Q: What surface does this 64-residue minibinder cover on its target, bacterial arsenate reductase?

The target sequence: MRKSVLFVCYGNACRSIMAEALDRHHWGEKLEAASAGVSALGYIPEETIKVLDEVGVSTDGLYSKGLSELDIDGFHLILDLVLYPLEGMISPSFEGKVIPWHVRDPYMEGLDSFRQTRNDIEWLVTEKLSEWLDGE

The starting binder: SEALRQYLAPPKEHVLAAFKNYDPEIYQQIKDKFDQAVQEGVPFEEARKLKSEIQDLQEELLAQ

Predicted starting complex, target first:
Amino acid sequence: MRKSVLFVCYGNACRSIMAEALDRHHWGEKLEAASAGVSALGYIPEETIKVLDEVGVSTDGLYSKGLSELDIDGFHLILDLVLYPLEGMISPSFEGKVIPWHVRDPYMEGLDSFRQTRNDIEWLVTEKLSEWLDGE
Amino acid sequence: SEALRQYLAPPKEHVLAAFKNYDPEIYQQIKDKFDQAVQEGVPFEEARKLKSEIQDLQEELLAQ
């Protein structure tokens, strides 16, 4: 069975969109990825798209959405990308792992902040994520 | 813009759980800075600085 990860940030516009896009790009069919926000922004900022385009990563088909729009129980792993614990915001029926990977919000901080966020998340997705999927 | 105000306004339930339970005084500092940042007429650069300061305080709470 293919493993699945849900990336959660505040607005589902910057950090978690980057994570879903980068996961899809690097893992494809090997790992199912989705993203959601605690309070959806409602659109993807141009900076998010631009910094992903710089590394050849598409956001086609992705959109800003809230946690309530997803069936959380189906995921193996939830990555908490916000600067606070998600306890109480995740369905009590969720039996998977919630892993904190707190990342500063680059929104309105300038393009270099978006690039740094992209780089940090790409490292997470390509170099670290598999450790939690295998139970390591 | 109005999108900025909404983006800076953390939902009370999860922010309260993260900040109030850890340190009510730091929570109050975060709230005060947020209230300043969303006031009418606040320059963009001031609002951005306040947002960065809020994130510093959030990181301080998480390090406890």

A: It covers a patch of loops, mainly with its third helix, which lies along target Leu83 and the stretch from His102 to Glu109. From the first helix, binder Tyr7 meets target Tyr10, Asp105 and Tyr107. All structures and binding effects here are computed, not measured, and may be mistaken.

Q: Does the replacement K51E, in the third helix, carry any binding penalty?

A: Yes, a penalty is predicted. Binder Lys51 rests against target Asp105, hydrogen-bonds to the Tyr107 backbone and forms a salt bridge with Glu109. The variant cannot be placed reliably, but a glutamate would plausibly be repelled by those acidic neighbours. The starting design remains the incumbent, the best so far and the base for the next step.

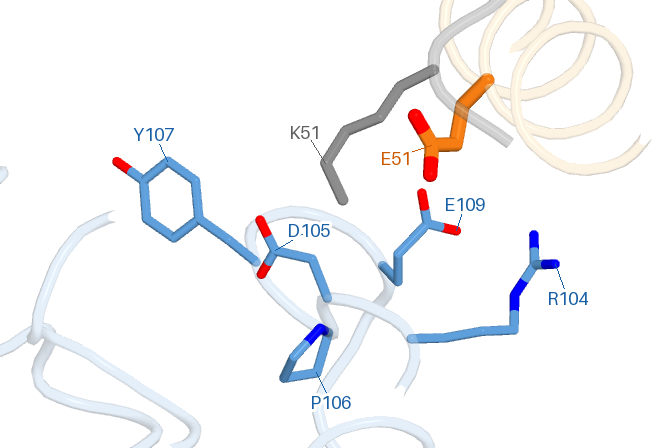
K51E laid onto the earlier pose near target Asp105, Tyr107 and Glu109, with the old side chain gray, the new one orange and target residues blue. Only one of the repeated predictions is pictured each time, with dashes for its possible hydrogen bonds; the discussion ignores those that don't recur across predictions.

Q: How does the variant with H14V, S52D and Q55D stack up against the incumbent?

A: Far behind in predicted binding, so it is dropped. Binder His14 only grazes target Met89, while binder Ser52 hydrogen-bonds to target Arg104. Binder Gln55 nestles among target Leu83, Arg104 and Asp105, bonding to the Asp105 backbone. Disturbing that cluster may be costly, but the variant has no trustworthy pose to confirm it.

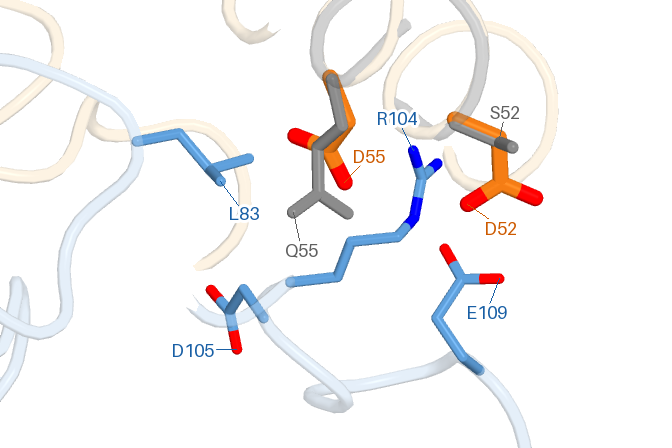
Q55D and S52D laid onto the earlier pose, beside target Leu83, Arg104, Asp105 and Glu109.

Q: Are A3E, Q6Y and P10W, all in the first helix, likely to harm binding?

A: No, they are predicted to help greatly, and this becomes the incumbent. Where binder Ala3 has no lasting contact, Glu3 hydrogen-bonds to target Tyr107 and leans on Met108. Binder Trp10 lies against target Tyr10, which the proline hardly reaches, and adds a backbone hydrogen bond. Binder Tyr6 makes no steady contact. Elsewhere, binder His14 and Phe19 gain target Tyr10 and Tyr84, respectively. Fuller engagement of the first helix probably explains the gain, though no single replacement can claim it.

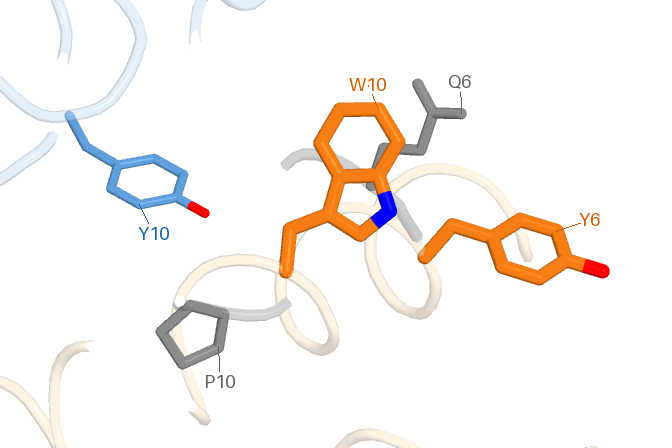
P10W and Q6Y with target Tyr10.

Q: Do W10F, P11S and Q55K make a weaker or stronger partner?

A: Weaker, the prediction suggests, so the incumbent stays. The smaller binder Phe10 largely lets go of target Tyr10, although binder Ser11 gains a backbone hydrogen bond there. Binder Lys55 keeps target Leu83 and Arg104 but loses Asp105, despite their opposite charges, and binder Ser52 loses its bonds to target Arg104. Either helix could be responsible.

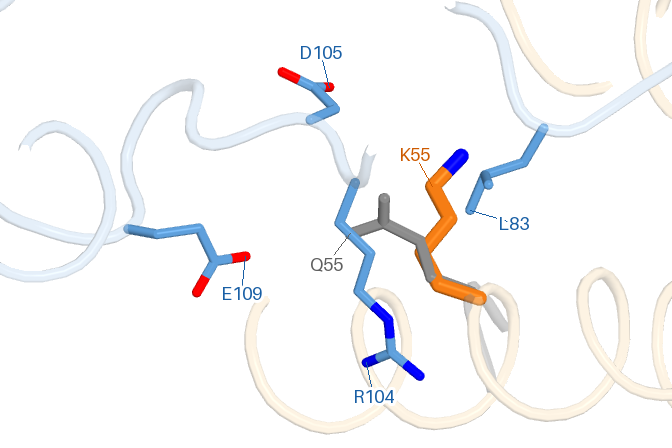
Q55K among target Leu83, Arg104, Asp105 and Glu109.

Q: Is P11E alone better, worse or a tie?

A: Better in predicted binding, and it is carried forward. Binder Glu11 keeps the proline's contact with target Tyr10 and adds a backbone hydrogen bond. Proline lacks an amide hydrogen and restricts the chain, so removing it may permit that bond, apparently outweighing the like charge of nearby target Asp105. Binder Tyr7 also settles against target Tyr10 as binder Trp10 withdraws.

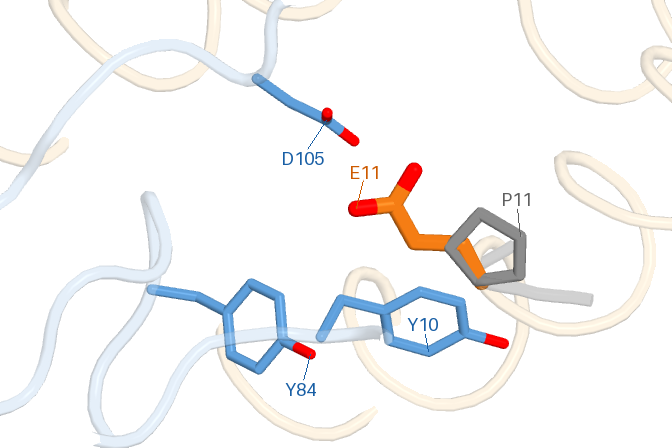
P11E with target Tyr10, Tyr84 and Asp105.

Q: Do Y7M, Q55Y and Q58V improve recognition of the target?

A: No, modelled recognition worsens sharply, and they are discarded. Binder Met7 keeps only target Tyr10, giving up Leu41, Tyr107 and the hydrogen bond to Asp105. Binder Tyr55 and Val58 preserve the glutamines' packing but not their hydrogen bonds, to target Asp105 and Glu109 and to the Leu83 backbone, respectively. Packing alone seems a poor substitute here.

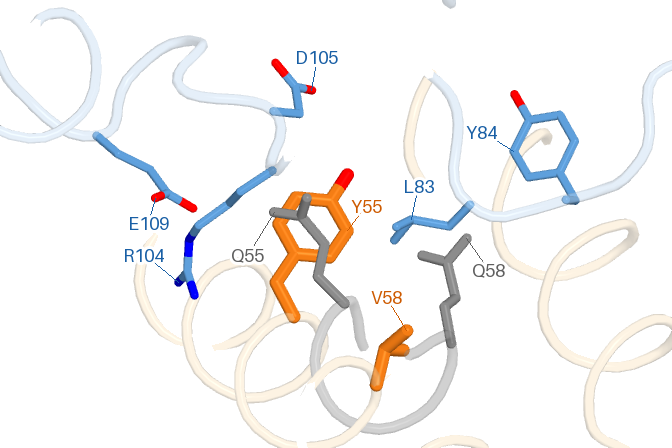
Q55Y and Q58V beside target Leu83, Tyr84, Arg104 and Asp105.

Q: Is there a binding cost to E3S, F19W and F44R?

A: None is predicted, and no bonus either, so the incumbent stands. Binder Ser3 still touches target Met108 but loses hydrogen bonds to Tyr43 and Tyr107. Binder Trp19 covers target Tyr84 and Pro85 as phenylalanine does, while binder Arg44 only skims target Met108. The lost contacts may be dispensable, or the effects may cancel.

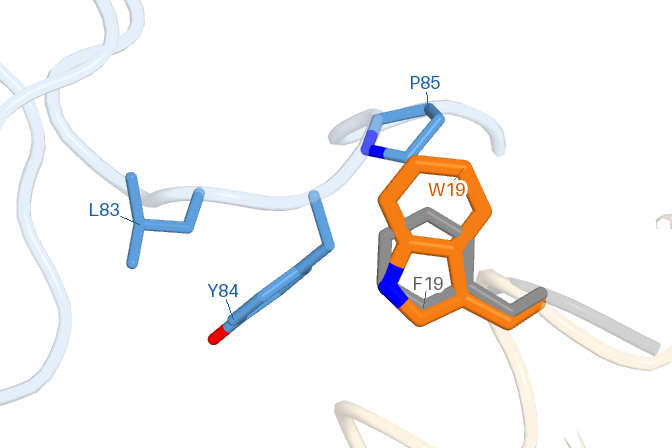
F19W with target Leu83, Tyr84 and Pro85.

Q: Where do L4Y, E11L and Q55D leave the design relative to the incumbent?

A: Far behind in computed binding, and none is kept. Binder Tyr4 gains a hydrogen bond to target Glu109, but binder Leu11 loses the backbone bond to target Tyr10. Binder Asp55 abandons all the glutamine's partners and meets only target His102. Aspartate may be too short for this site, though the step does not isolate it.

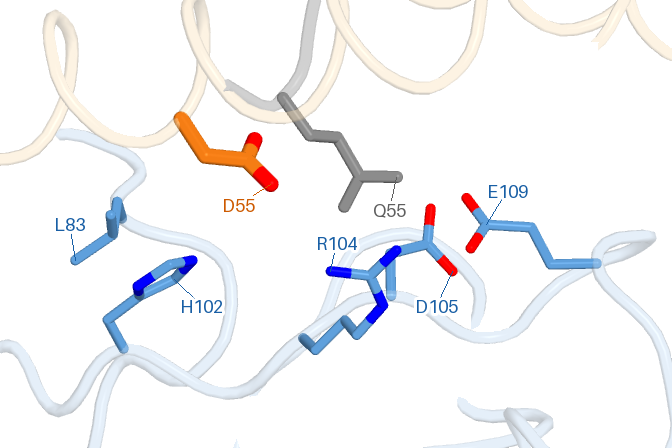
Q55D with target Leu83, His102, Arg104 and Asp105.

Q: Is combining R48K, S52D and Q55D likely to hurt binding?

A: Yes, severe harm is predicted, so the incumbent holds. Binder Lys48 and Asp52 form salt bridges with target Glu109 and Arg104, respectively, although the lysine also sits near that arginine's positive charge. Binder Asp55 again retreats to target His102, and the first helix loses contacts with target Tyr10. New salt bridges apparently cannot compensate.

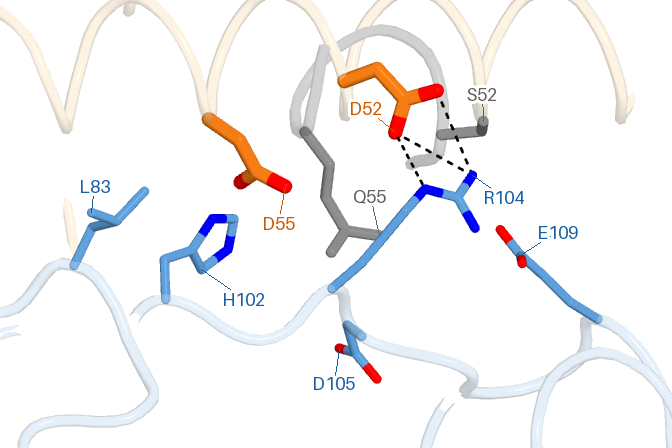
Q55D and S52D near target His102, Arg104, Asp105 and Glu109.

Q: With L4Y, Y7S and Q55E, is the binder a stronger partner or a weaker one?

A: Neither, by prediction, and nothing is adopted. Binder Ser7 loses nearly all the tyrosine's contacts, while binder Tyr4 spreads over target Tyr107 and Met108, perhaps compensating. Binder Glu55 only brushes target Leu83, His102 and Asp105. The contacts do not explain the tie, which cautions against calling binder Gln55's bonds indispensable.

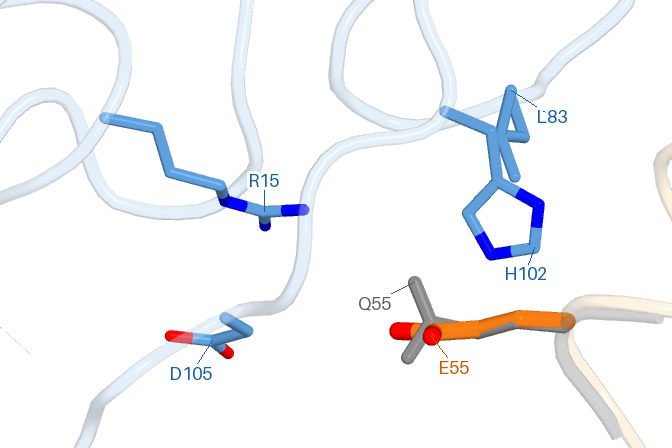
Q55E near target Leu83, His102 and Asp105, with the old binder laid onto the new pose.

Q: Which label fits Y22R, A47K and R48K: better, worse or tie?

A: A predicted tie, leaving the incumbent in place. Binder position 22, in a loop, scarcely reaches target Pro85 with either side chain, and position 47 has no stable contact. Binder Lys48 stays against target Glu109 without the arginine's hydrogen bond to its backbone. These look like modest changes at the rim.

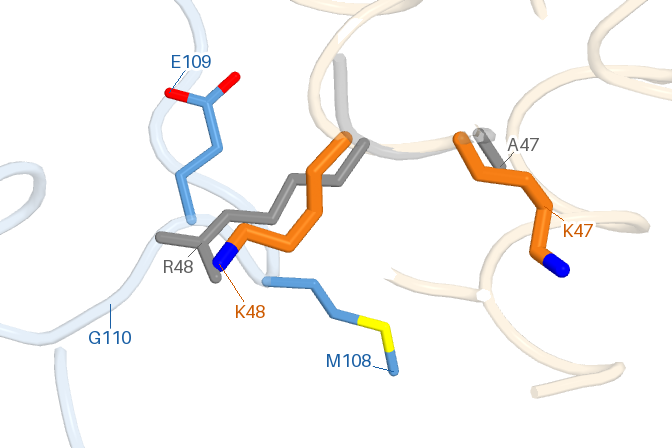
R48K and A47K with target Met108, Glu109 and Gly110.

Q: Is the target recognized better with W10R, H14P and F44L?

A: No, predicted recognition is about the same, so they are set aside. Binder Arg10 trades tryptophan's glancing contact for hydrogen bonds to target Tyr10, Ser39 and Ala40. Binder Pro14 keeps target Tyr84 but gives up Tyr10, Val38 and Met89, and binder Leu44 loosens contact with target Met108. Gains and losses may balance.

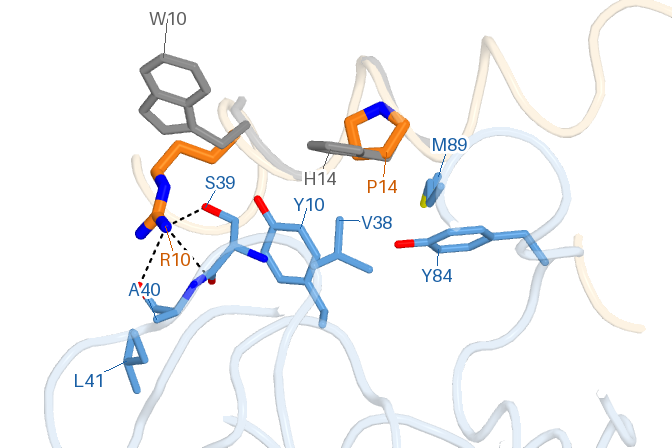
H14P and W10R beside target Tyr10, Ser39, Ala40 and Tyr84.

Q: Any binding penalty from S52D by itself?

A: None is expected, nor any benefit, so the serine stays. Binder Asp52 turns a hydrogen bond with target Arg104 into a salt bridge, but lies near target Glu109, where repulsion may offset the attraction. This points to Q55D as the likelier culprit in the earlier steps containing both.

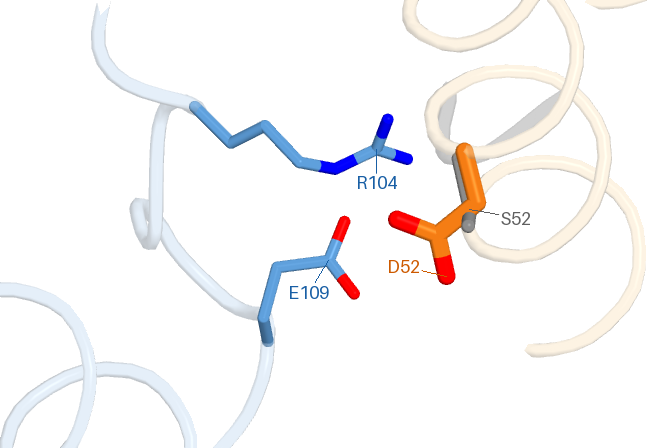
S52D with target Arg104 and Glu109.

Q: How does the W10I, E59D and L62K variant compare with the incumbent?

A: It trails in predicted binding and is dropped. Binder Ile10 makes only light contact, like the tryptophan. The shorter binder Asp59 retains the salt bridge to target Arg104 but no longer packs against it or Leu83. Binder Lys62 keeps target Leu83 and His102, adding a hydrogen bond to the latter. Since binder Gln58 also loses its bond to target Leu83, a looser fit there may contribute.

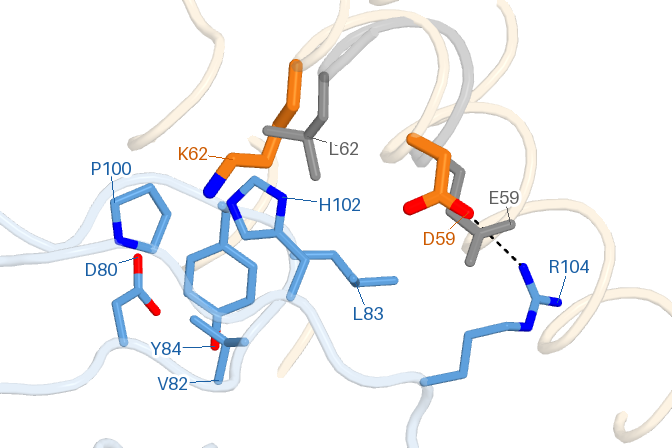
L62K and E59D near target Leu83, His102 and Arg104.

Q: Are W10A, H14P and S52N likely to be harmful to binding?

A: No, a benefit is predicted, and this becomes the incumbent. Binder Ala10 makes a backbone hydrogen bond to target Tyr10, which the bulky tryptophan by now only grazes. Binder Pro14 again keeps just target Tyr84. Binder Asn52 hydrogen-bonds to target Glu109 as well as Arg104; a neutral amide both donates and accepts, which may suit these opposite charges. The credit belongs to the set.

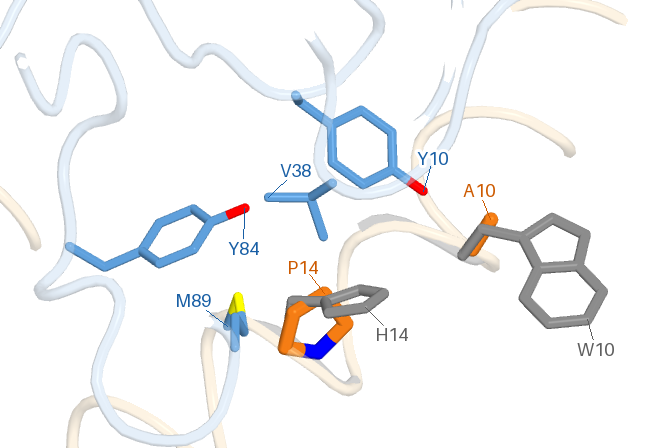
H14P and W10A with target Tyr10, Val38, Tyr84 and Met89.

Q: Do E3A, P14H and F44L yield a weaker or stronger partner?

A: Apparently neither, as modelled, so the incumbent remains. Binder His14 recovers target Tyr10, Val38 and Met89. Meanwhile, binder Ala3 cannot make glutamate's hydrogen bonds to target Tyr43 and Tyr107, and both it and binder Leu44 hardly reach target Met108. The changes may offset one another.

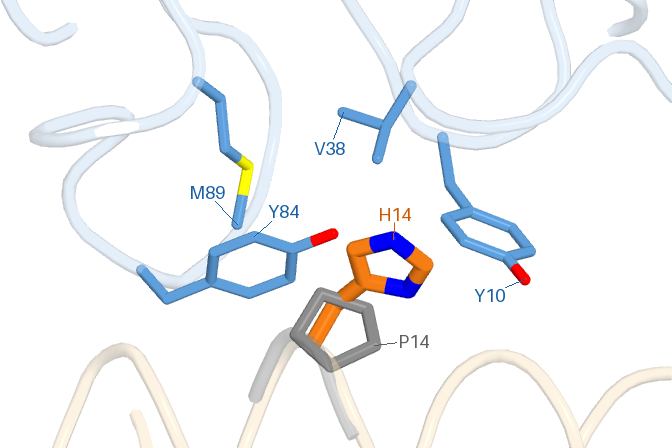
P14H beside target Tyr10, Val38, Tyr84 and Met89.

Q: Better, worse or tie for L4I, R48A and Q55M?

A: Much worse in predicted binding, and they are rejected. Binder Ile4 nearly loses target Met108, and binder Ala48 forfeits the salt bridge to target Glu109. Binder Met55, lacking an amide, lies against target Leu83 and His102 and leaves Arg104 and Asp105. Loosening so much of one target loop together probably explains the drop.

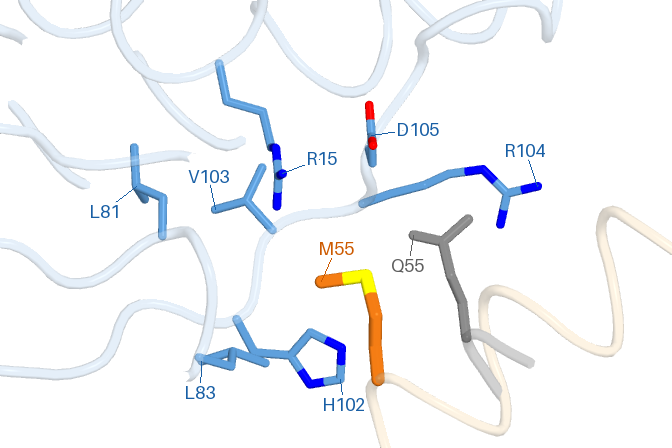
Q55M among target Leu83, His102, Arg104 and Asp105.

Q: Which design is best overall?

A: The one carrying A3E, Q6Y, P10A, P11E, H14P and S52N relative to the start. Its predicted binding is far better, and its interface is confidently modelled.

Its sequence: SEELRYYLAAEKEPVLAAFKNYDPEIYQQIKDKFDQAVQEGVPFEEARKLKNEIQDLQEELLAQ

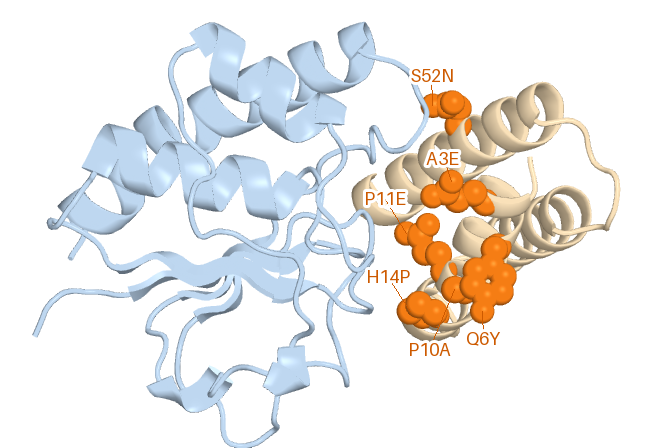
The final complex, with the target pale blue, the binder pale orange and side chains that differ from the start as orange spheres.

Q: What does this target want from a binder?

A: The predictions favor a third helix that matches the target's charges: binder Arg48 and Lys51 facing target Glu109, binder Asp56 and Glu59 facing target Arg104, and neutral binder Asn52 linking both. Binder Gln55, Gln58 and Leu62 cover target Leu83, with the glutamines bonding to the target's backbone.

They also favor an engaged first helix, with backbone hydrogen bonds from binder positions 10 and 11 to target Tyr10, and an aromatic at binder position 19 against target Tyr84 and Pro85. Binder Glu3 and Tyr7 reach target Tyr107, though these, like binder positions 14 and 44, can change in some combinations without predicted loss.

The clearest thing to avoid is glutamate at binder position 51. At binder position 55, aspartate, lysine, tyrosine and methionine appear only in poorer variants, always alongside other replacements. Only glutamate, closest in shape, appears in a tie, so the predictions favor keeping glutamine there.